# Substitutions in an antibody Fv against a Capnocytophaga DUF4065 protein

The target was a DUF4065 domain-containing protein from Capnocytophaga.

Target sequence: MSYNVNQVANWLIEKANNADNGDSITNLKLQKLLYYMQGYYLAVFGKPLFEEDIEAWQYGPVVPKSYDKFSTYGKGVLMPTSEGVASFKEEEEELLNEVFEVYNDYSAVGLMHKTHNEPTWKETPIGKGNVISKEKMSKYFATKIDWNA

Starting Fv, numbered sequentially along each chain: VH: DVQLQESGPSLVKPSQTLSLTCSVTGDSVDGHVISWIRKFPGNRLEYMGFVSRSGGPLYNPSLKSRISITRDTSKNQYYLDLNSVTTEDTATYYCANLIGRYWGQGTLVTVSA VL: DIVLTQSPATLSVTPGNSVSLSCRASQSVKSLVHWYQQKSHESPRLLIKYASQSLSGIPSRFSGSGSGTDFTLSINSVETEDFGMYFCQQPQLFMRTFGGGTKLEIK

Computed backbone of the complex, before any changes:
């Protein structure tokens, strides 16, 4: 039912690397994109995209398992791992493409600043182990479904 | 395969509430998010909105004050309520899945005194 | 709001000839455009997704191109069953809008 978070990450990395050539993805940016993917997926489909928890770290939301997977890149541009790319159902992929197109336009620092102003991160104590609940994410992102005019 | 069918009254008086039902049948019905779309005389299409599987709706801003989209998970039915209708709401109403691969046959609703 | 402007409003064609239908967005929608066909007394039918991606069960004479603000649906060698309305749609995150449509009719 839910997806492997590293395969979701590979989907994001591949999509970012195939965008126009200035648009590389770093570990910091990946973690913010995973947070937005999970939040909108929870709000629209009523279930998690991936089961792993998202924690409220100093520089915004992080999926620790995914962060650790890509830590050897430091601040560098990511490449997909050998775990493969997630294969989404057509309706799911439509949502995730839309989320990607909106949030990939931000820098990693820009996304960090956006997340610092969101109640999901703000109302969770900062620190490793401090989980942003899926319920809080679902409720917040349900209010954001109609975000652009 | 998924099949969608709209049902409800074909005539509604001004100021009343238009209420329609979309019934979803077939394989994998619980995997789809259902939207409402209408087509006006003159062939203009308008996306009206949907309700998520968690129950949070998204509505076209032009309809936000008058529209309610809900669902009954046990019946695989989706409901459209449009309050305070006028003759400008005369249209063929469709339900469809989110990407628009599956559509109902449409139901013409005329708003007149 | 993102406005989609379709042109021409009506396009007359002799079967066997090829046509191109235009959809222009008021701001960039990148590749997020879908194309639908609607024949008289039928429901809309998804032809092309994400500007250029073909779909199983759609004749190969239909193809899409474009990105940013300018999009084209091409029909190579129009057949009599192709007459009807064609709509573009941008599915940008719940602010989904349709173009005004192009009517394809027999010349």
């Amino acid at each position: 039912m839910s997806y492997n978070v590293n395969q979701v990450a590979n989907w994001l990395i591949e999509k970012a690397n195939n965008a126009d050539n200035g648009d590389s993805i770093t570990n910091l940016k990946l973690q913010k994109l995973l947070y937005y993917m999970q939040g909108y997926y929870l709000a629209v489909f009523g279930k998690p995209l991936f089961e792993e928890d998202i924690e409220a770290w100093q520089y915004g939301p992080v999926v620790p398992k995914s962060y650790d997977k890509f830590s050897t890149y430091g601040k560098g541009v990511l490449m997909p791992t050998s775990e493969g790319v997630a294969s989404f159902k057509e309706e799911e992929e439509e949502l995730l493409n839309e989320v990607f197109e909106v949030y990939n336009d931000y820098s990693a620092v820009g996304l960090m600043h956006k997340t610092h102003n969101e109640p999901t991160w703000k109302e969770t104590p900062i620190g490793k182990g401090n989980v942003i609940s899926k319920e809080k994410m679902s409720k917040y992102f349900a209010t954001k479904i109609d975000w652009n005019a | 395969d998924v099949q969608l069918q709209e049902s409800g009254p074909s005539l509604v008086k001004p100021s009343q509430t238009l209420s329609l039902t979309c019934s979803v049948t077939g394989d994998s019905v619980d995997g789809h998010v259902i939207s409402w779309i209408r087509k006006f005389p003159g062939n203009r299409l308008e996306y009206m909105g949907f309700v998520s599987r968690s129950g949070g709706p998204l509505y076209n801003p032009s309809l936000k004050s008058r529209i309610s989209i809900t669902r009954d998970t046990s019946k695989n039915q989706y409901y459209l309520d449009l309050n305070s209708v006028t003759t400008e709401d005369t249209a063929t109403y469709y339900c469809a899945n989110l990407i628009g691969r599956y559509w109902g046959q449409g139901t013409l609703v005329t708003v007149s005194a | 709001d993102i406005v989609l402007t379709q042109s021409p409003a009506t396009l007359s064609v002799t079967p066997g000839n090829s046509v191109s239908l235009s959809c222009r967005a008021s701001q960039s929608v990148k590749s997020l455009v879908h194309w639908y066909q609607q024949k008289s007394h039928e429901s809309p039918r998804l032809l092309i997704k994400y500007a250029s991606q073909s779909l199983s069960g759609i004749p190969s004479r239909f193809s899409g191109s474009g990105s940013g603000t300018d999009f084209t649906l091409s029909i190579n060698s129009v057949e009599t069953e192709d007459f009807g309305m064609y709509f573009c749609q941008q599915p940008q995150l719940f602010m989904r809008t349709f173009g005004g449509g192009t009517k394809l009719e027999i010349k």

All structures and outcomes were computed from predicted interfaces, not measured.

## Step 1: heavy V to F at position 33

Heavy V33, in CDR-H1, rested against target F45 and made a backbone hydrogen bond to target E91. With phenylalanine, the model judged binding less likely, and the starting design remained the running best. The ring kept both contacts and reached target V44, but light K30 lost its polar contacts with target E101. The added bulk may have disturbed the fit elsewhere.

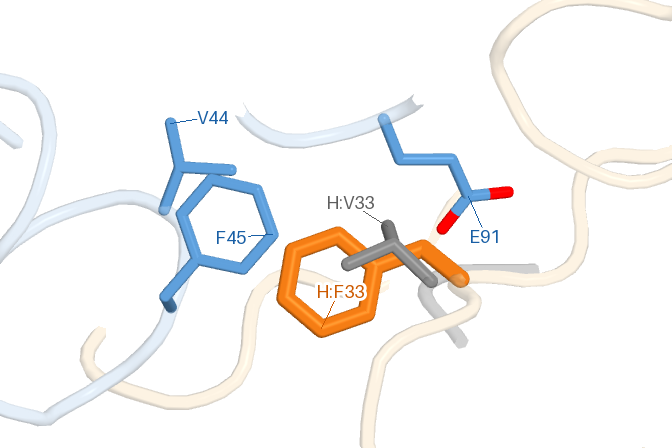
Heavy V to F at position 33 near target V44, F45 and E91, with the old side chain gray, the new one orange and target residues blue. Here and below, any dashes link polar atoms that lie close in one sampled model; only those that persist from model to model count as bonds in the text.

## Step 2: heavy F to N at position 50

Heavy F50, in CDR-H2, only grazed target I145. Asparagine left predicted binding about the same and was not kept. It made no consistent target contact, suggesting that the ring had contributed little in this design.

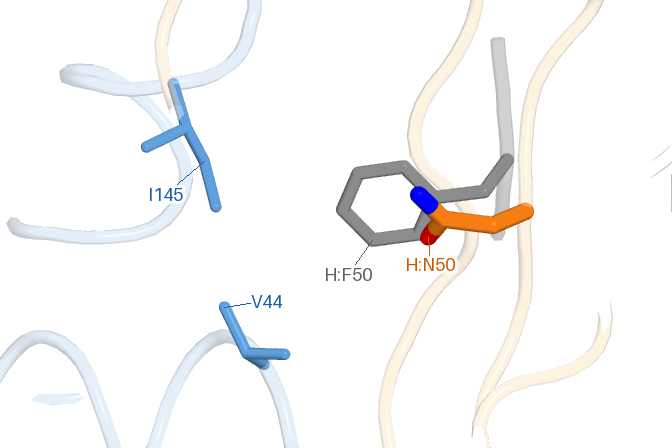
Heavy F to N at position 50, with target V44 and I145.

## Step 3: heavy S to H at position 52

Heavy S52 hydrogen-bonded to the backbone of target A43 and lay against target V44. The histidine variant was more likely to bind, by the model, and became the running best. Heavy H52 contacted target F45 and bonded to its backbone, as heavy S54 now also did, while heavy R53 lost its contacts there. The gain may have come from this rearrangement of the CDR-H2 contacts.

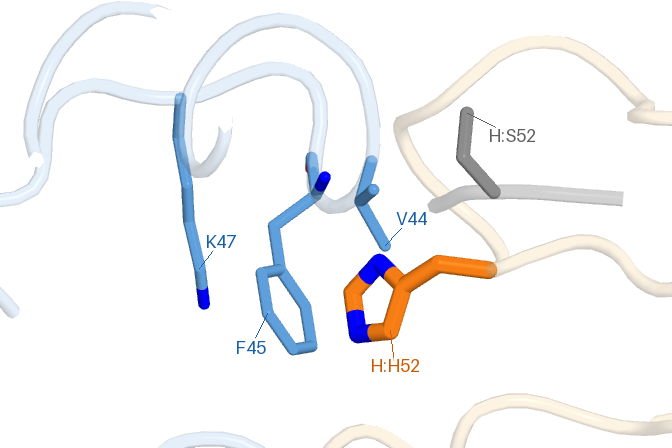
Heavy S to H at position 52, with the old binder overlaid on the new pose beside target V44, F45 and K47.

## Step 4: heavy L to N at position 58

Heavy L58, in CDR-H2, sat against target I145. Asparagine lowered the modelled likelihood of binding and was dropped. It bonded to the backbone of target I145, but heavy H52 and S54 each lost a contact with target F45. The new bond apparently did not offset the lost packing in this version of the loop.

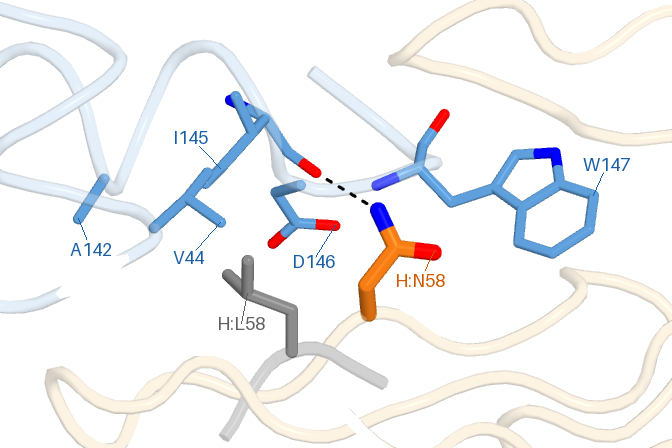
Heavy L to N at position 58, with target V44, A142 and I145 to W147.

## Step 5: heavy L to Y at position 98

Heavy L98, in CDR-H3, touched target E91 and E94, with a backbone hydrogen bond to the former. The model rated the tyrosine variant more likely to bind, making it the running best. The ring lay along target E91, E94 and E98, and the tyrosine hydrogen-bonded to the last. A broad ring tipped with a hydroxyl probably suited this acidic helix better than leucine. Heavy D30 also gained a salt bridge to target K89.

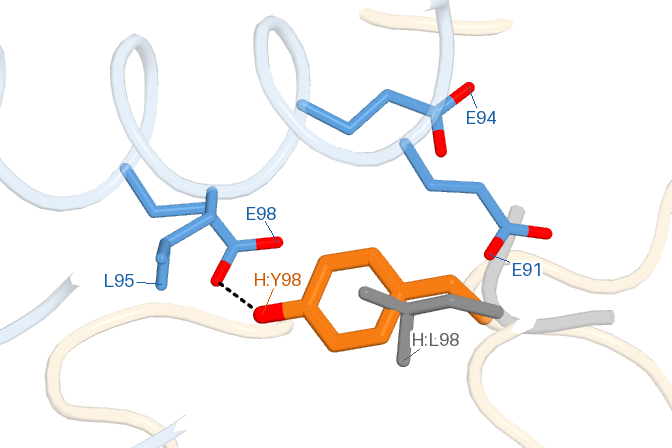
Heavy L to Y at position 98, with target E91, E94, L95 and E98.

## Step 6: light P to S at position 91

Light P91, in CDR-L3, had marginal contact with target E98. Serine made no clear difference to predicted binding, so proline stayed. The serine hydrogen-bonded to target E98, perhaps gaining little over the water it would displace.

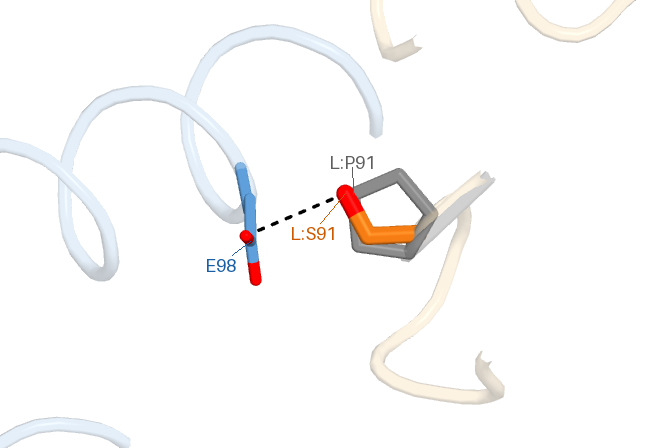
Light P to S at position 91, with target E98.

## Step 7: heavy S to E at position 54

Heavy S54, in CDR-H2, hydrogen-bonded to the backbone of target F45. Binding was computed to be less likely with glutamate, and serine was retained. Glutamate only brushed target F45 and G46. Its carboxylate cannot donate a hydrogen bond as a hydroxyl can, which may explain the loss.

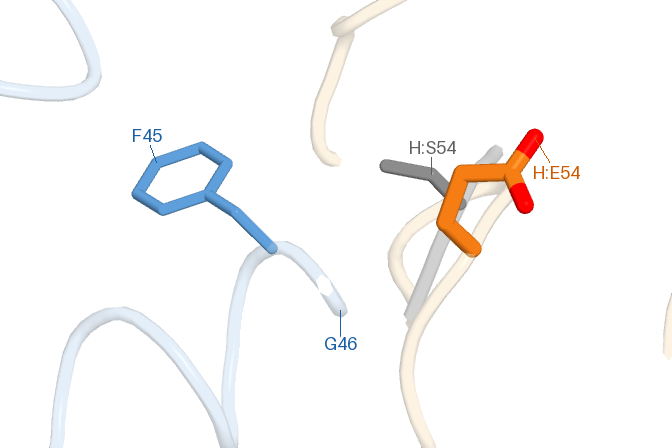
Heavy S to E at position 54, with target F45 and G46.

## Step 8: heavy L to N at position 58 and light M to Q at position 95

Heavy L58 contacted target I145, and light M95, in CDR-L3, contacted target W147. Together, the substitutions made binding far less likely in the model, and neither was kept. Asparagine bonded to the backbone of target I145 and glutamine stayed against target W147, but heavy D30, F50 and S54 lost contacts. This step alone could not apportion the cost.

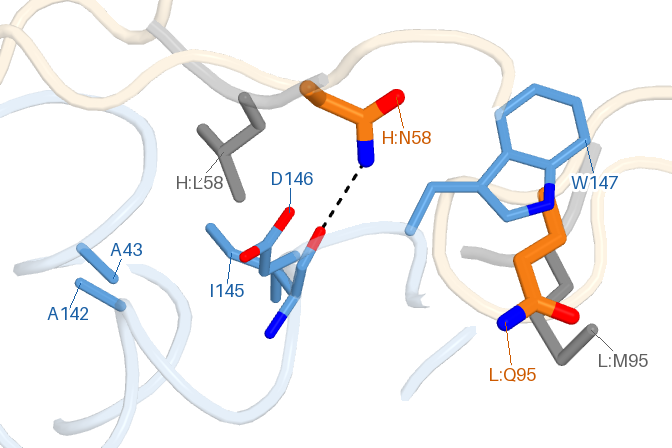
Heavy L to N at position 58 and light M to Q at position 95, with target A43, A142 and I145 to W147.

## Step 9: heavy L to N at position 58

Heavy L58, still against target I145, was replaced alone, now in the presence of heavy Y98. The variant was far less likely to bind, by the model, and was discarded. Asparagine made the same backbone bond and reached target W147, but heavy D30, H32 and F50 lost contacts. As in step 4, heavy H52 came against target I145, hinting that the two heavy positions influenced each other.

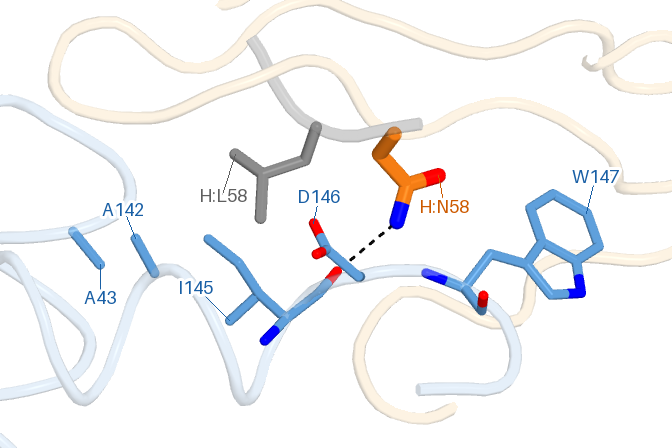
Heavy L to N at position 58, with target A43, A142 and I145 to W147.

## Step 10: light M to Q at position 95

Light M95, which lay against target W147, was also replaced alone. The prediction hardly moved, and the running best stood. Glutamine, similar in length, preserved the contact. This pointed to the heavy substitution as the main cost in step 8.

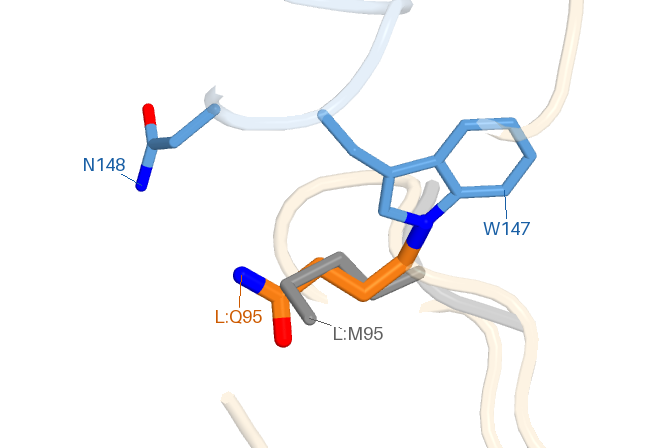
Light M to Q at position 95, with target W147 and N148.

## Step 11: light R to P at position 96

Light R96, in CDR-L3, formed a salt bridge with target E98 and leaned on target W147. With proline, the modelled likelihood of binding fell sharply, so arginine stayed. Proline made no lasting target contact, and the Fv shifted on the target. Besides removing the charge, it may have distorted the loop.

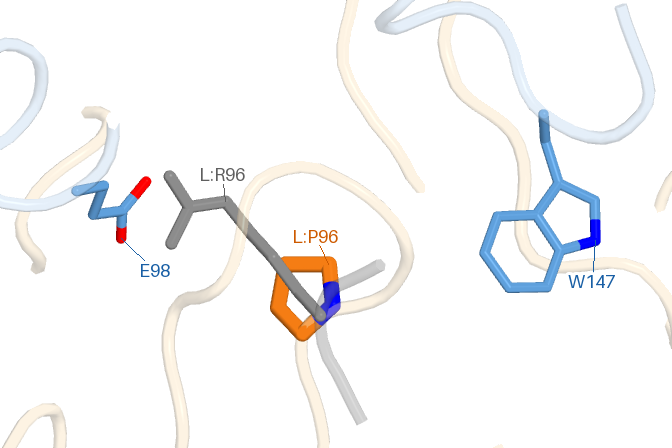
Light R to P at position 96, with target E98 and W147.

## Step 12: heavy Y to R at position 98 and light F to R at position 94

Heavy Y98 lay along target E91, E94 and E98. Light F94, in CDR-L3, nestled among target Y40, L95 and I145, with a backbone bond to target W147. The model found the double variant far less likely to bind, and it was dropped. Heavy R98 formed salt bridges with target E94 and E98, while light R94 bonded to the backbone of target A149 but lost the ring's hydrophobic contacts. That loss plausibly outweighed the new charge pairs, although neither substitution was tested alone.

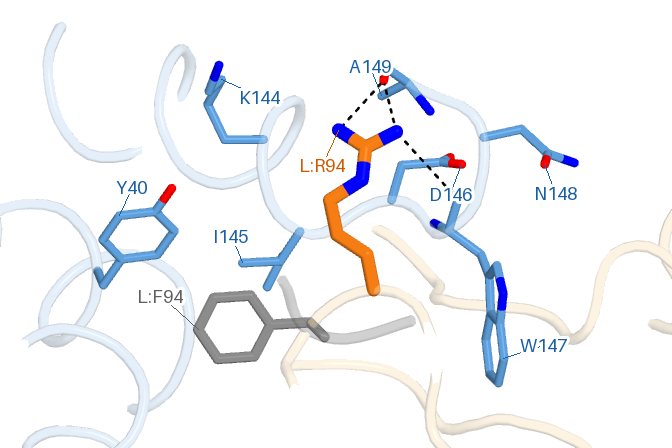
Light F to R at position 94, with target Y40 and K144 to A149.

## Step 13: light R to N at position 96

Light R96, paired with target E98 and touching target W147, was changed to asparagine. Predicted binding became less likely, and the substitution was not kept. Asparagine held the tryptophan contact but not the salt bridge. Both replacements at this position lost that bridge, suggesting that the charge mattered.

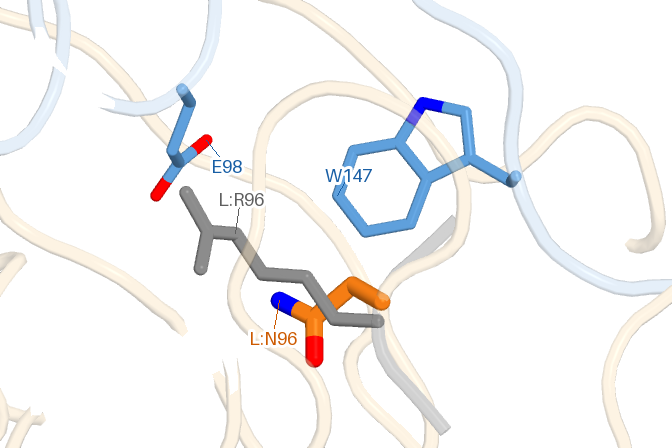
Light R to N at position 96, with target E98 and W147.

## Step 14: heavy H to G at position 52 and heavy L to N at position 58

Heavy H52 rested on target F45, and heavy L58 on target I145. With both replaced, the design was more likely to bind, by the model, and became the running best. Glycine only skimmed target A43, V44 and I145, while asparagine again bonded to the backbone of target I145. Heavy R53 gained a backbone-to-backbone bond with target A43, and heavy V33 and F50 reached target V44 and I145, respectively. Removing the histidine side chain may have let CDR-H2 settle in a way that accommodated asparagine, but glycine was never tested alone.

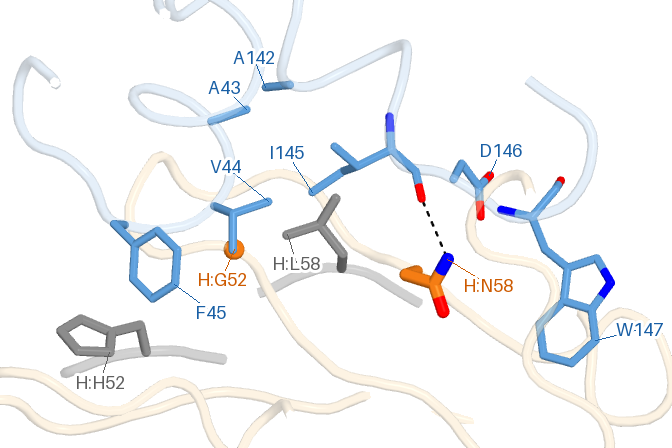
Heavy H to G at position 52 and L to N at position 58, with target A43 to F45, A142 and I145 to W147.

## The resulting design

The overall best came from step 14: VH: DVQLQESGPSLVKPSQTLSLTCSVTGDSVDGHVISWIRKFPGNRLEYMGFVGRSGGPNYNPSLKSRISITRDTSKNQYYLDLNSVTTEDTATYYCANYIGRYWGQGTLVTVSA VL: DIVLTQSPATLSVTPGNSVSLSCRASQSVKSLVHWYQQKSHESPRLLIKYASQSLSGIPSRFSGSGSGTDFTLSINSVETEDFGMYFCQQPQLFMRTFGGGTKLEIK

It differed from the start by three heavy substitutions: S to G at position 52, L to N at position 58 and L to Y at position 98. The model rated it far more likely to bind than the starting design and was confident in its interface.

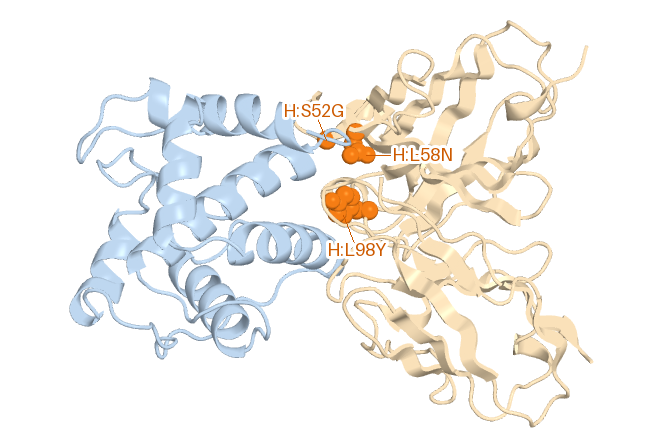
The whole final complex, with the target pale blue, the binder pale orange and side chains that differ from the start as orange spheres.

## What the predictions favored

The predictions favored positive charges and hydrogen-bond donors along the target's acidic helix. Heavy R101 and light K49 paired with target E90, light R96 with target E94 and E98, and light K30 with target E101 and D105. At heavy position 98, tyrosine was preferred to leucine, offering both packing and a side-chain hydrogen bond.

The neighboring hydrophobic surface was met by nonpolar side chains: light F94 against target Y40, V44, L95 and I145, and the compact heavy V33 against target V44 and F45. Either methionine or glutamine served at light position 95, beside target W147. In CDR-H2, the model favored a loop bonded to the target's backbone, with heavy G52, S54 and N58 together.

The predictions argued against a bulky ring at heavy position 33, glutamate at heavy position 54, loss of light R96, and replacing both heavy Y98 and light F94 with arginine. Heavy N58 was disfavored whenever heavy H52 was present, so those two positions were best judged as a pair.